The target is an anti-sigma factor antagonist from Planctomycetota, or possibly one domain of that protein. Its binding site spans several helices and their adjoining loops, mixing hydrophobic side chains with polar and charged ones.

Target sequence: MSQPTPHLKVANDGQVTVVELTPKKILDEMSIMQIGQQLYALAAGSASPRMALDFTNVAHMSSSALGVLITLHKRVREKGGRMVLCNIQPAIYEIFAITRLNEIFSIQANRQEAILALQ

The starting design, an 82-residue minibinder: MSEEEAFKKFAKSFFITYFLKFVRKAEKKFGKLSKEEKRLILLTIIFAGHDDSEETQKLIKEVFKDKRLKKIVLDAVKEANQ

Predicted complex (target, then binder):
């Protein structure tokens, strides 16, 4: 195993926190816990978080990983913030459609559209 | 171990991208699932794999109250342990 690196690449574009999920597979419990804690900390560190989550690299995810997104959305909303997802592959989007999470999450085609939605 | 605890353990390792295959297998054994039944099962797996909140407990109870849905999820737990 290589040295631990952040599971997230974080950048700011104005008031928007842009978060890229770097693992191709978000499958094991330790990675999911680390990703969750990092995301929750980013949300907690802002009075009104505006977060764009970029799934460009994500091909597979466990039910636990999707649960983290649901919890993150709730925490962001509790602080009066907003969360937008982008670059979600069709197979993962289908799961959002089945659960109707596509009606709860704001989902945009790409990073630029996600940033614009958070203006 | 209780049935609910076994289900939660199963849910933690479940890959959501395989849900449609799960449904196909379940329908062969237990009959067709409505859109709402599919949604309930999937949401319950997602929440049960993630936390022990009040919302999660309500979802688990709803699935376990329905005899057929309970059989479906527990059959999947049993197969995962084989």
């Amino acid at each position: 195993m290589s040295q631990p690196t952040p599971h997230l690449k974080v950048a700011n574009d104005g008031q928007v926190t842009v978060v890229e999920l770097t693992p191709k597979k978000i499958l094991d419990e330790m990675s999911i816990m680390q990703i969750g804690q990092q995301l929750y900390a980013l949300a907690a560190g802002s009075a009104s978080p505006r977060m764009a989550l970029d799934f460009t690299n994500v091909a597979h995810m466990s039910s636990s990983a999707l649960g983290v997104l649901i919890t993150l959305h709730k925490r962001v909303r509790e602080k009066g913030g907003r969360m937008v997802l982008c670059n979600i592959q069709p197979a993962i989007y289908e799961i959002f459609a089945i659960t109707r999470l596509n009606e709860i999450f704001s989902i945009q085609a790409n990073r630029q559209e996600a940033i614009l939605a958070l203006q | 171990m209780s049935e609910e605890e076994a289900f939660k353990k199963f849910a933690k390792s479940f890959f959501i991208t395989y849900f449609l295959k799960f449904v196909r297998k379940a329908e062969k054994k237990f009959g067709k699932l409505s859109k709402e039944e599919k949604r309930l099962i999937l949401l319950t797996i997602i929440f049960a794999g993630h936390d022990d909140s009040e919302e999660t407990q309500k979802l688990i109870k709803e699935v376990f109250k329905d005899k057929r849905l309970k059989k479906i999820v527990l059959d999947a737990v049993k197969e995962a342990n084989q």

All the structures and effects on binding described here were computed, and none was measured.

At the start, the loop after the binder's first helix lay against target M61 and S63. Its second helix met target E94, I95 and I98, and its third reached from target R100 across to T71. In each trial, a script made one or more swaps in the running best, which was replaced only if the prediction improved.

Trial 1 made the swap H50N in the binder's third helix and came out behind in the prediction. The histidine had rested against target G67 and V68, with hydrogen bonds to T71 and the G67 backbone. Asparagine bonded to the backbone of target S63 instead and touched S64 and G67. The shorter side chain probably could not span the same stretch of helix.

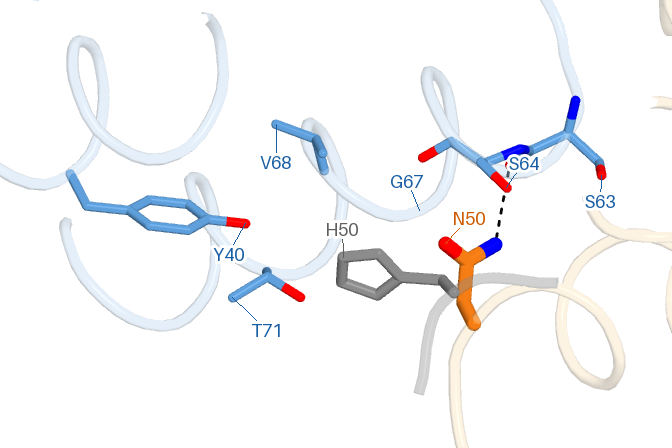
H50N, with the old side chain in gray, the new one in orange, and target residues including S63, G67, V68 and T71 in blue. These views use one predicted model apiece and draw its polar contacts as dashes; the discussion ignores those that don't recur across predictions.

With I16K in the binder's loop, trial 2 was predicted to bind far more weakly. Isoleucine had nestled among target M61, S63, L66 and I95 while its backbone paired with that of M61. The lysine variant could not be placed reliably on the target, so its contacts are unknown, but burying a charge among mostly oily neighbors is usually costly.

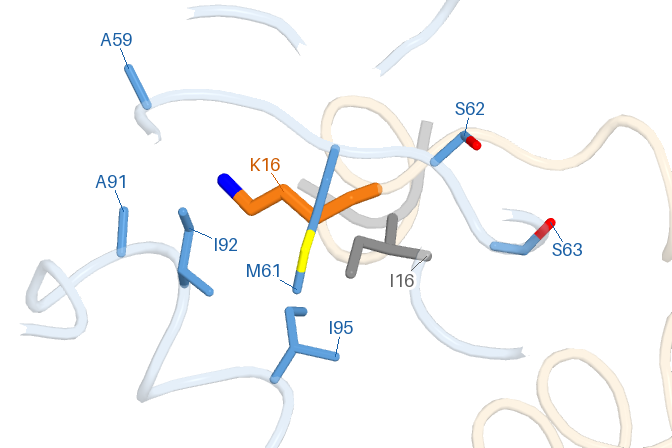
I16K beside target M61, S62, S63, I92 and I95.

Trial 3, S13T in the first helix, left the prediction essentially unchanged. Neither serine nor threonine made lasting contact with the target, and the starting design remained the running best.

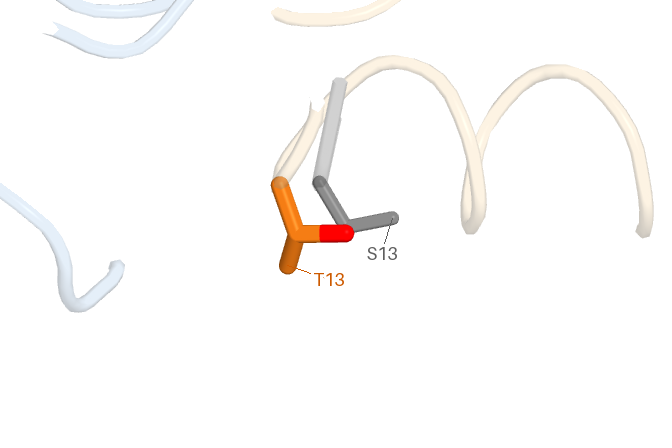
S13T, with no target residue near enough to be drawn.

R39E, in the third helix, was computed to be unfavorable in trial 4. The arginine had sat close to target R100, so reversing its charge might seem helpful. But it had also lain against target I98 and T99, and glutamate kept only the R100 contact. That packing apparently mattered more than relief from a nearby like charge.

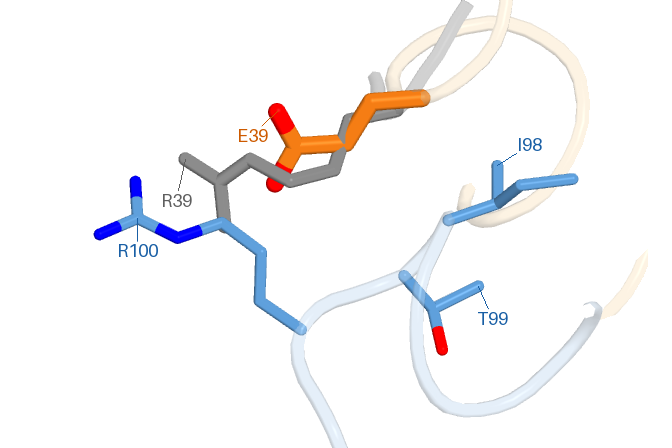
R39E near target I98, T99 and R100.

Trial 5 put F15D in the loop, and the design was predicted to bind much more tightly. Phenylalanine had touched only target L27. Aspartate kept that contact and also met target H60, forming a hydrogen bond with it, although binder I16 lost touch with target L66. A small, negatively charged acceptor is a plausible match for a histidine, which may explain the gain. F15D was carried forward.

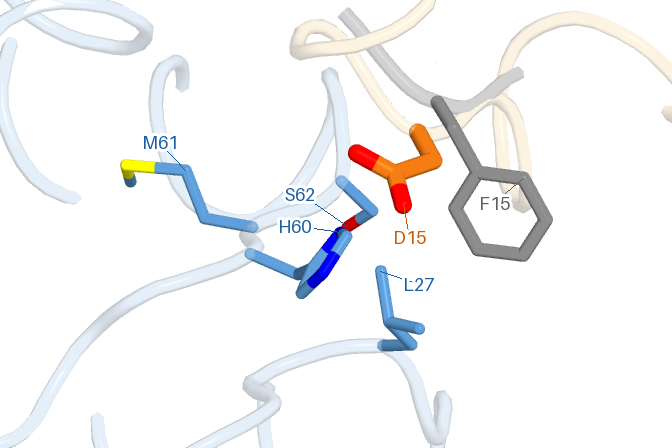
F15D alongside target L27, H60, M61 and S62.

Trial 6 combined I45F and I46L in the third helix and came out far behind in the prediction. Position 45 went from grazing target S63 to making a backbone hydrogen bond with it. At position 46, leucine kept target L66 but traded S63 for I95 and T99. Elsewhere, binder R39 and H50 lost their hydrogen bonds to the target backbone, and H50 left target V68. The helix may have settled differently, though this trial alone could not say which swap was responsible.

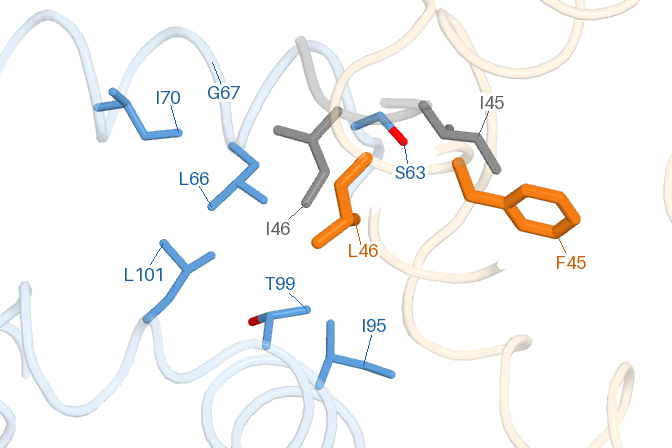
I45F and I46L with target S63, L66, I95 and T99.

K12N in the first helix and I46F in the third made the trial 7 design much less likely to bind, by the model. Asparagine made backbone hydrogen bonds with target S64 but gave up the lysine's salt bridge to target E29. The bulky phenylalanine left target S63 and spread from L66 to I95, T99 and L101, while binder I16 and F19 lost packing. Either the missing charge pair or crowding at position 46 could have contributed.

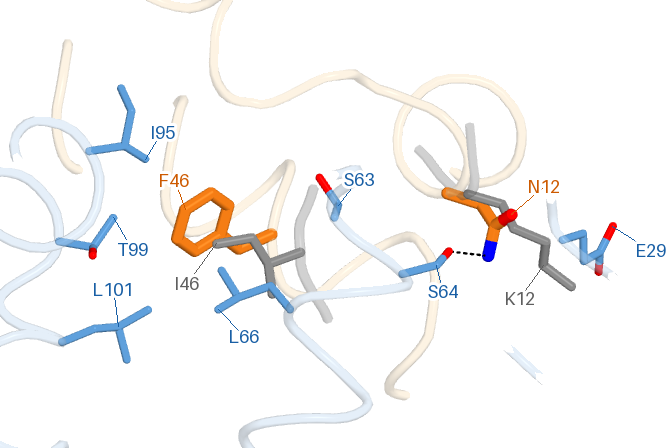
K12N and I46F with target E29, S64, L66, I95, T99 and L101.

Trial 8 paired T17V in the loop with F47H in the third helix and came out ahead in the prediction. Valine leaned on target H60, where threonine had made a hydrogen bond. The new histidine only brushed target I70, against which phenylalanine had packed, and binder L20 gained contact with target I98. These contacts do not clearly explain the gain or assign it to either swap. Both joined F15D in the running best.

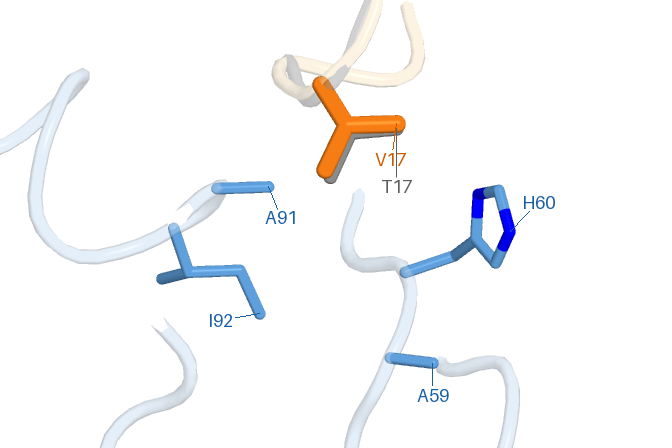
T17V near target A59, H60, A91 and I92.

In trial 9, L42M and H50N, both in the third helix, were computed to be roughly neutral. Methionine kept the leucine's contacts with target I95 and T99 but not I98. Asparagine touched only target G67, without the histidine's hydrogen bonds. The contacts leave it unclear why these losses were tolerated, and neither swap was kept.

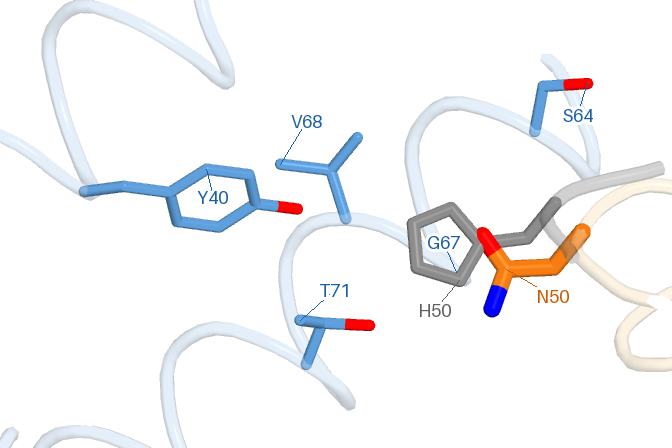
H50N beside target S64, G67, V68 and T71.

Trial 10 applied H50N alone to the same running best, and predicted binding weakened. As in trial 1, asparagine found the backbone of target S63 but lost V68 and the hydrogen bonds to G67 and T71. The comparison with trial 9 suggests that L42M had offset this cost, although L42M was not tested by itself.

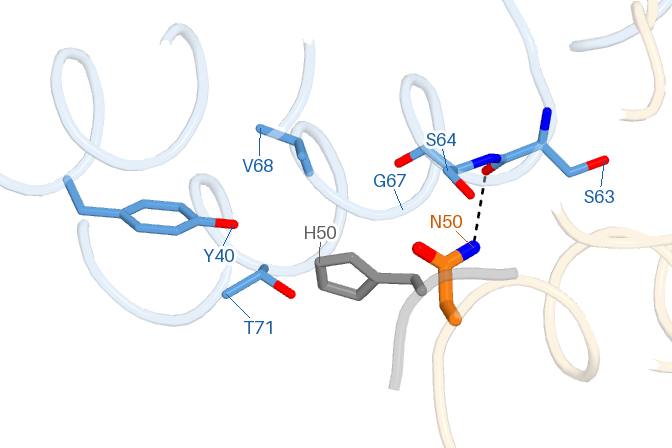
H50N with target S63, G67, V68 and T71.

D15K in the loop and F22M in the second helix were together computed to be unfavorable in trial 11. Lysine still touched target L27 but no longer engaged H60, and binder V17 and Y18 also lost hold of that histidine. Position 22 had no persistent target contact before or after. That makes the loss of aspartate the likelier cause, in line with trial 5, though F22M could have acted within the binder.

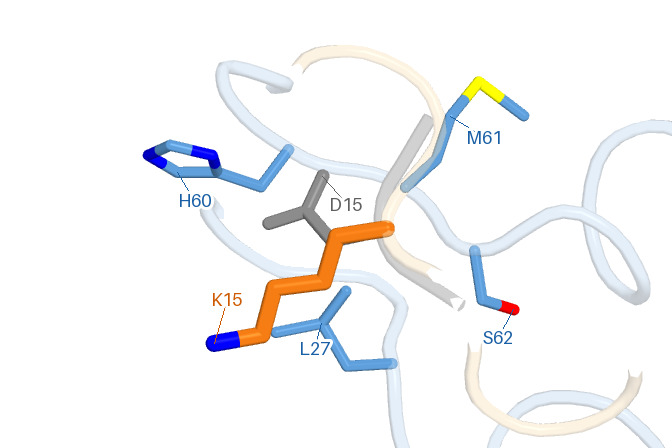
D15K next to target L27, H60, M61 and S62.

Trial 12 introduced I16T in the loop and R39T in the third helix, and the design fell behind in the prediction. T16 preserved the backbone pairing with target M61, added another hydrogen bond to it and picked up S62 and L66. T39 kept target R100 but lost the arginine's packing and hydrogen bond at T99. Several hydrophobic contacts nearby were also reshuffled. The extra contacts may not have repaid a more polar residue at 16, a shorter one at 39, or both.

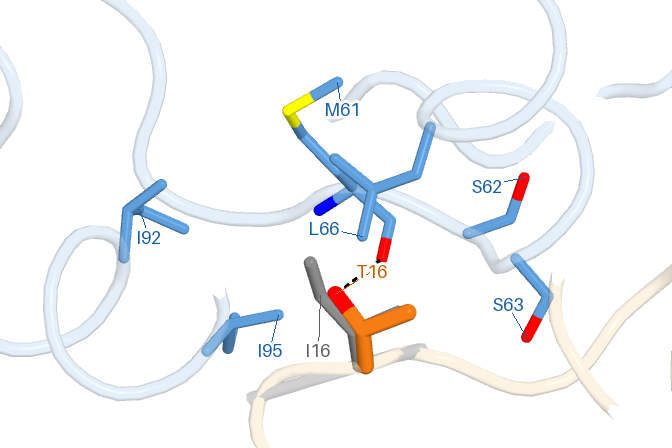
I16T among target M61, S62, S63, L66 and I95.

With R39H and I46M in the third helix, trial 13 was predicted to bind much more weakly. Histidine bonded to the backbone of target I98 in place of T99, and methionine kept target L66 but exchanged S63 for I70. Binder L43 also came away from target T99, and binder A11 lost a backbone hydrogen bond to target S63. Like leucine and phenylalanine before it, methionine did not reproduce the S63 contact at position 46, hinting that isoleucine's shape matters there.

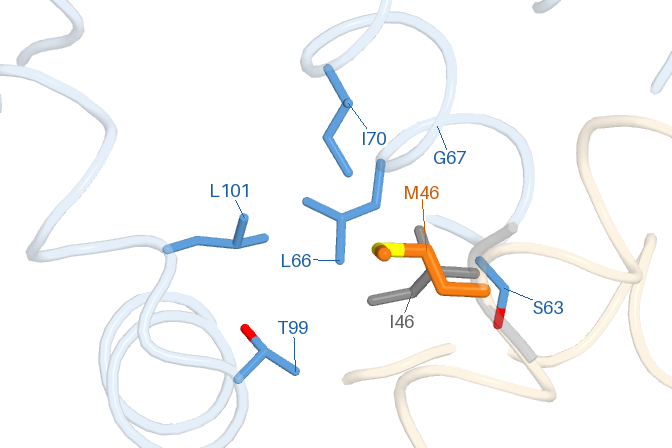
I46M with target S63, L66, I70 and T99.

Trial 14 made the third-helix swap I45F by itself, and the design became more likely to bind, by the model. Both side chains only skimmed target S63, so the contacts offer no explanation. The result does point to I46L, or its combination with I45F, as the trouble in trial 6, although the running best had changed in between. I45F was carried forward.

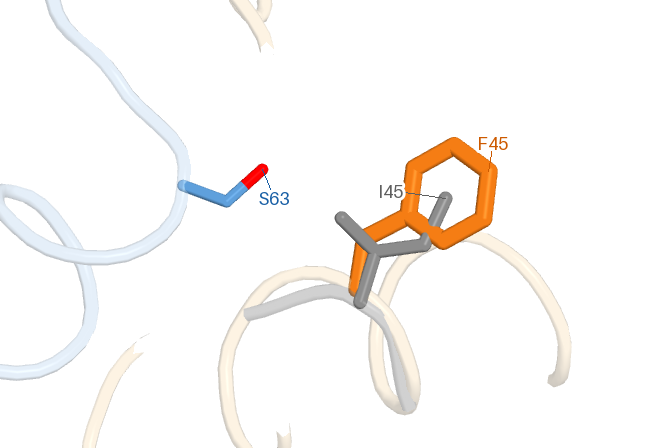
I45F near target S63.

K38R and L43E, both in the third helix, put trial 15 behind in the prediction. Arginine lost the lysine's faint contact with target I98. Glutamate hardly reached target T99, on which leucine had rested, and binder R39 lost its hydrogen bond to the T99 backbone. A carboxylate is probably a poor substitute for nonpolar packing here, but the two swaps were not separated.

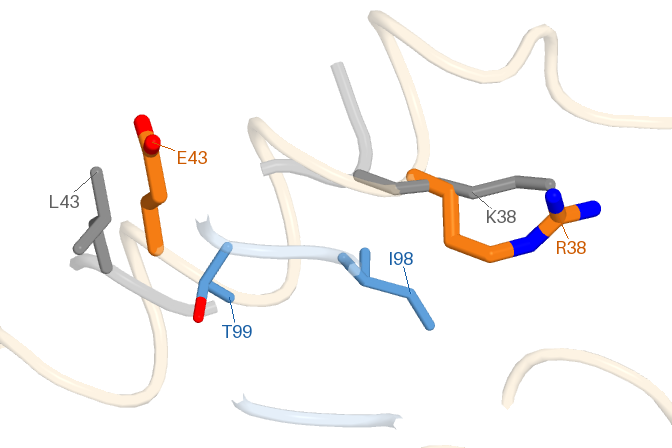
K38R and L43E beside target I98 and T99.

In trial 16, A6E in the first helix and D15I in the loop were computed to be strongly unfavorable. Neither residue at position 6 held a contact with the target. Isoleucine at 15 kept target L27 but lost H60, and binder F14 lost a backbone hydrogen bond to target S63. A6E may have contributed, yet phenylalanine, lysine and isoleucine at 15 had all missed target H60, and each appeared in a design that trailed its aspartate counterpart.

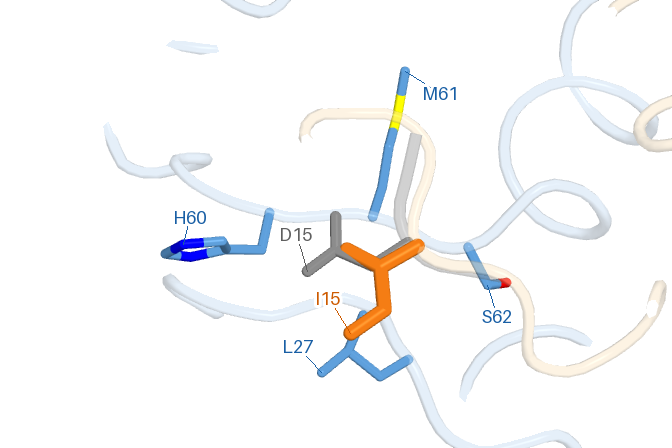
D15I alongside target L27, H60, M61 and S62.

Trial 17 brought together F19L in the second helix and K38F in the third, and came out far behind in the prediction. The phenylalanine at 19 had pressed on target I98, whereas leucine made no stable contact. The new ring at 38 did reach I98, and binder L20 gained target I95, but binder F14 lost a hydrogen bond to target S63. Covering I98 from another position was apparently no substitute, though either swap could have done the damage.

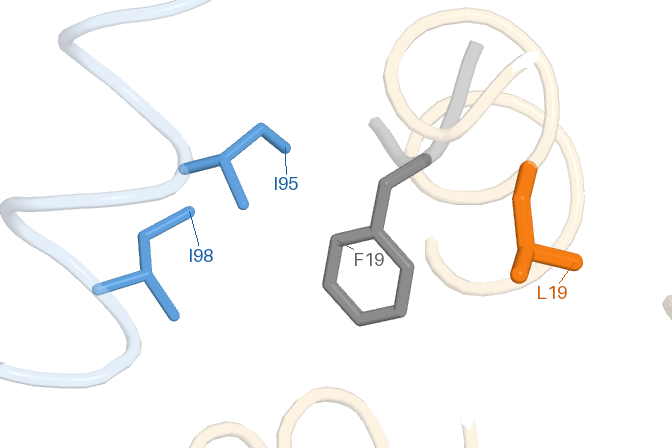
F19L near target I95 and I98.

A11M, in the first helix, made the trial 18 design less likely to bind, by the model. Alanine had lightly touched target S63 and S64. With methionine, position 11 made a backbone hydrogen bond to S63 and binder F19 gained target I95, while binder F14 lost a hydrogen bond to S63. The larger side chain may have nudged the neighboring loop out of place.

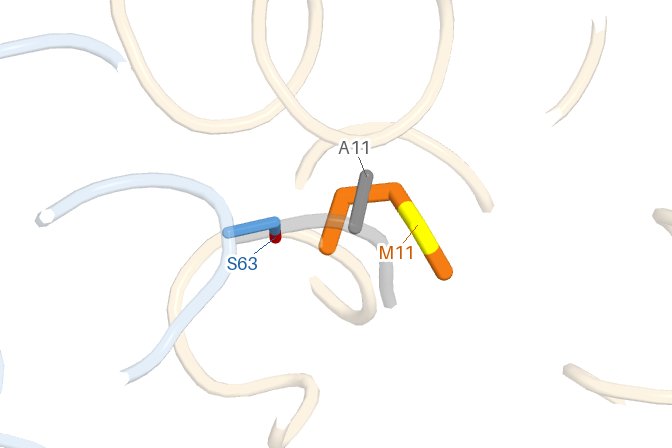
A11M next to target S63.

The best design overall was the one from trial 14, carrying F15D, T17V, I45F and F47H. It came out far ahead of the start in the prediction, and its interface was modelled with confidence.

Final sequence: MSEEEAFKKFAKSFDIVYFLKFVRKAEKKFGKLSKEEKRLILLTFIHAGHDDSEETQKLIKEVFKDKRLKKIVLDAVKEANQ

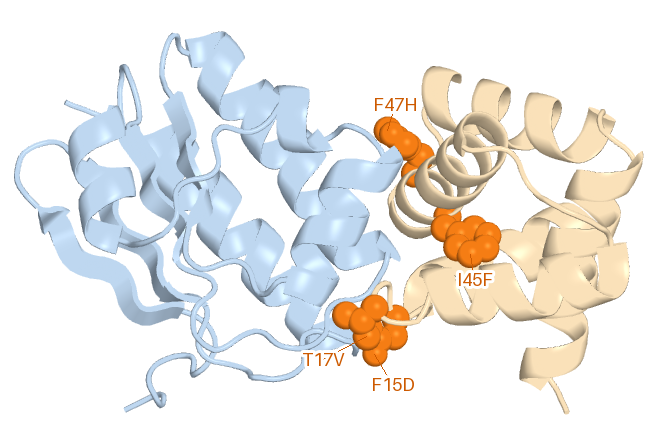
The whole final complex, with the target in pale blue, the binder in pale orange and the side chains that differ from the start as orange spheres.

Against this target, the predictions favor a binder loop whose backbone pairs with target S63 and M61 through positions 14 and 16. That loop did best with aspartate at 15, hydrogen bonding to target H60, and hydrophobic isoleucine at 16. Along the third helix, they favor arginine at 39 reaching target T99, isoleucine at 46 against target S63 and L66, and histidine at 50 bridging target G67 and T71. The binder's nonpolar F19, L20, L42 and L43 cover the target's I95, I98 and T99 patch, while its K12 and E36 form salt bridges with target E29 and R100. Phenylalanine at 45 and the pairing of V17 with H47 are also favored in the binder, for less clear reasons.

The predictions argue against lysine at binder position 16, glutamate at 39, methionine at 11 and asparagine alone at 50. With less certainty, because the evidence came from paired swaps, they also discourage replacing I46 even with another hydrophobic residue, shrinking F19 or putting a negative charge at 43.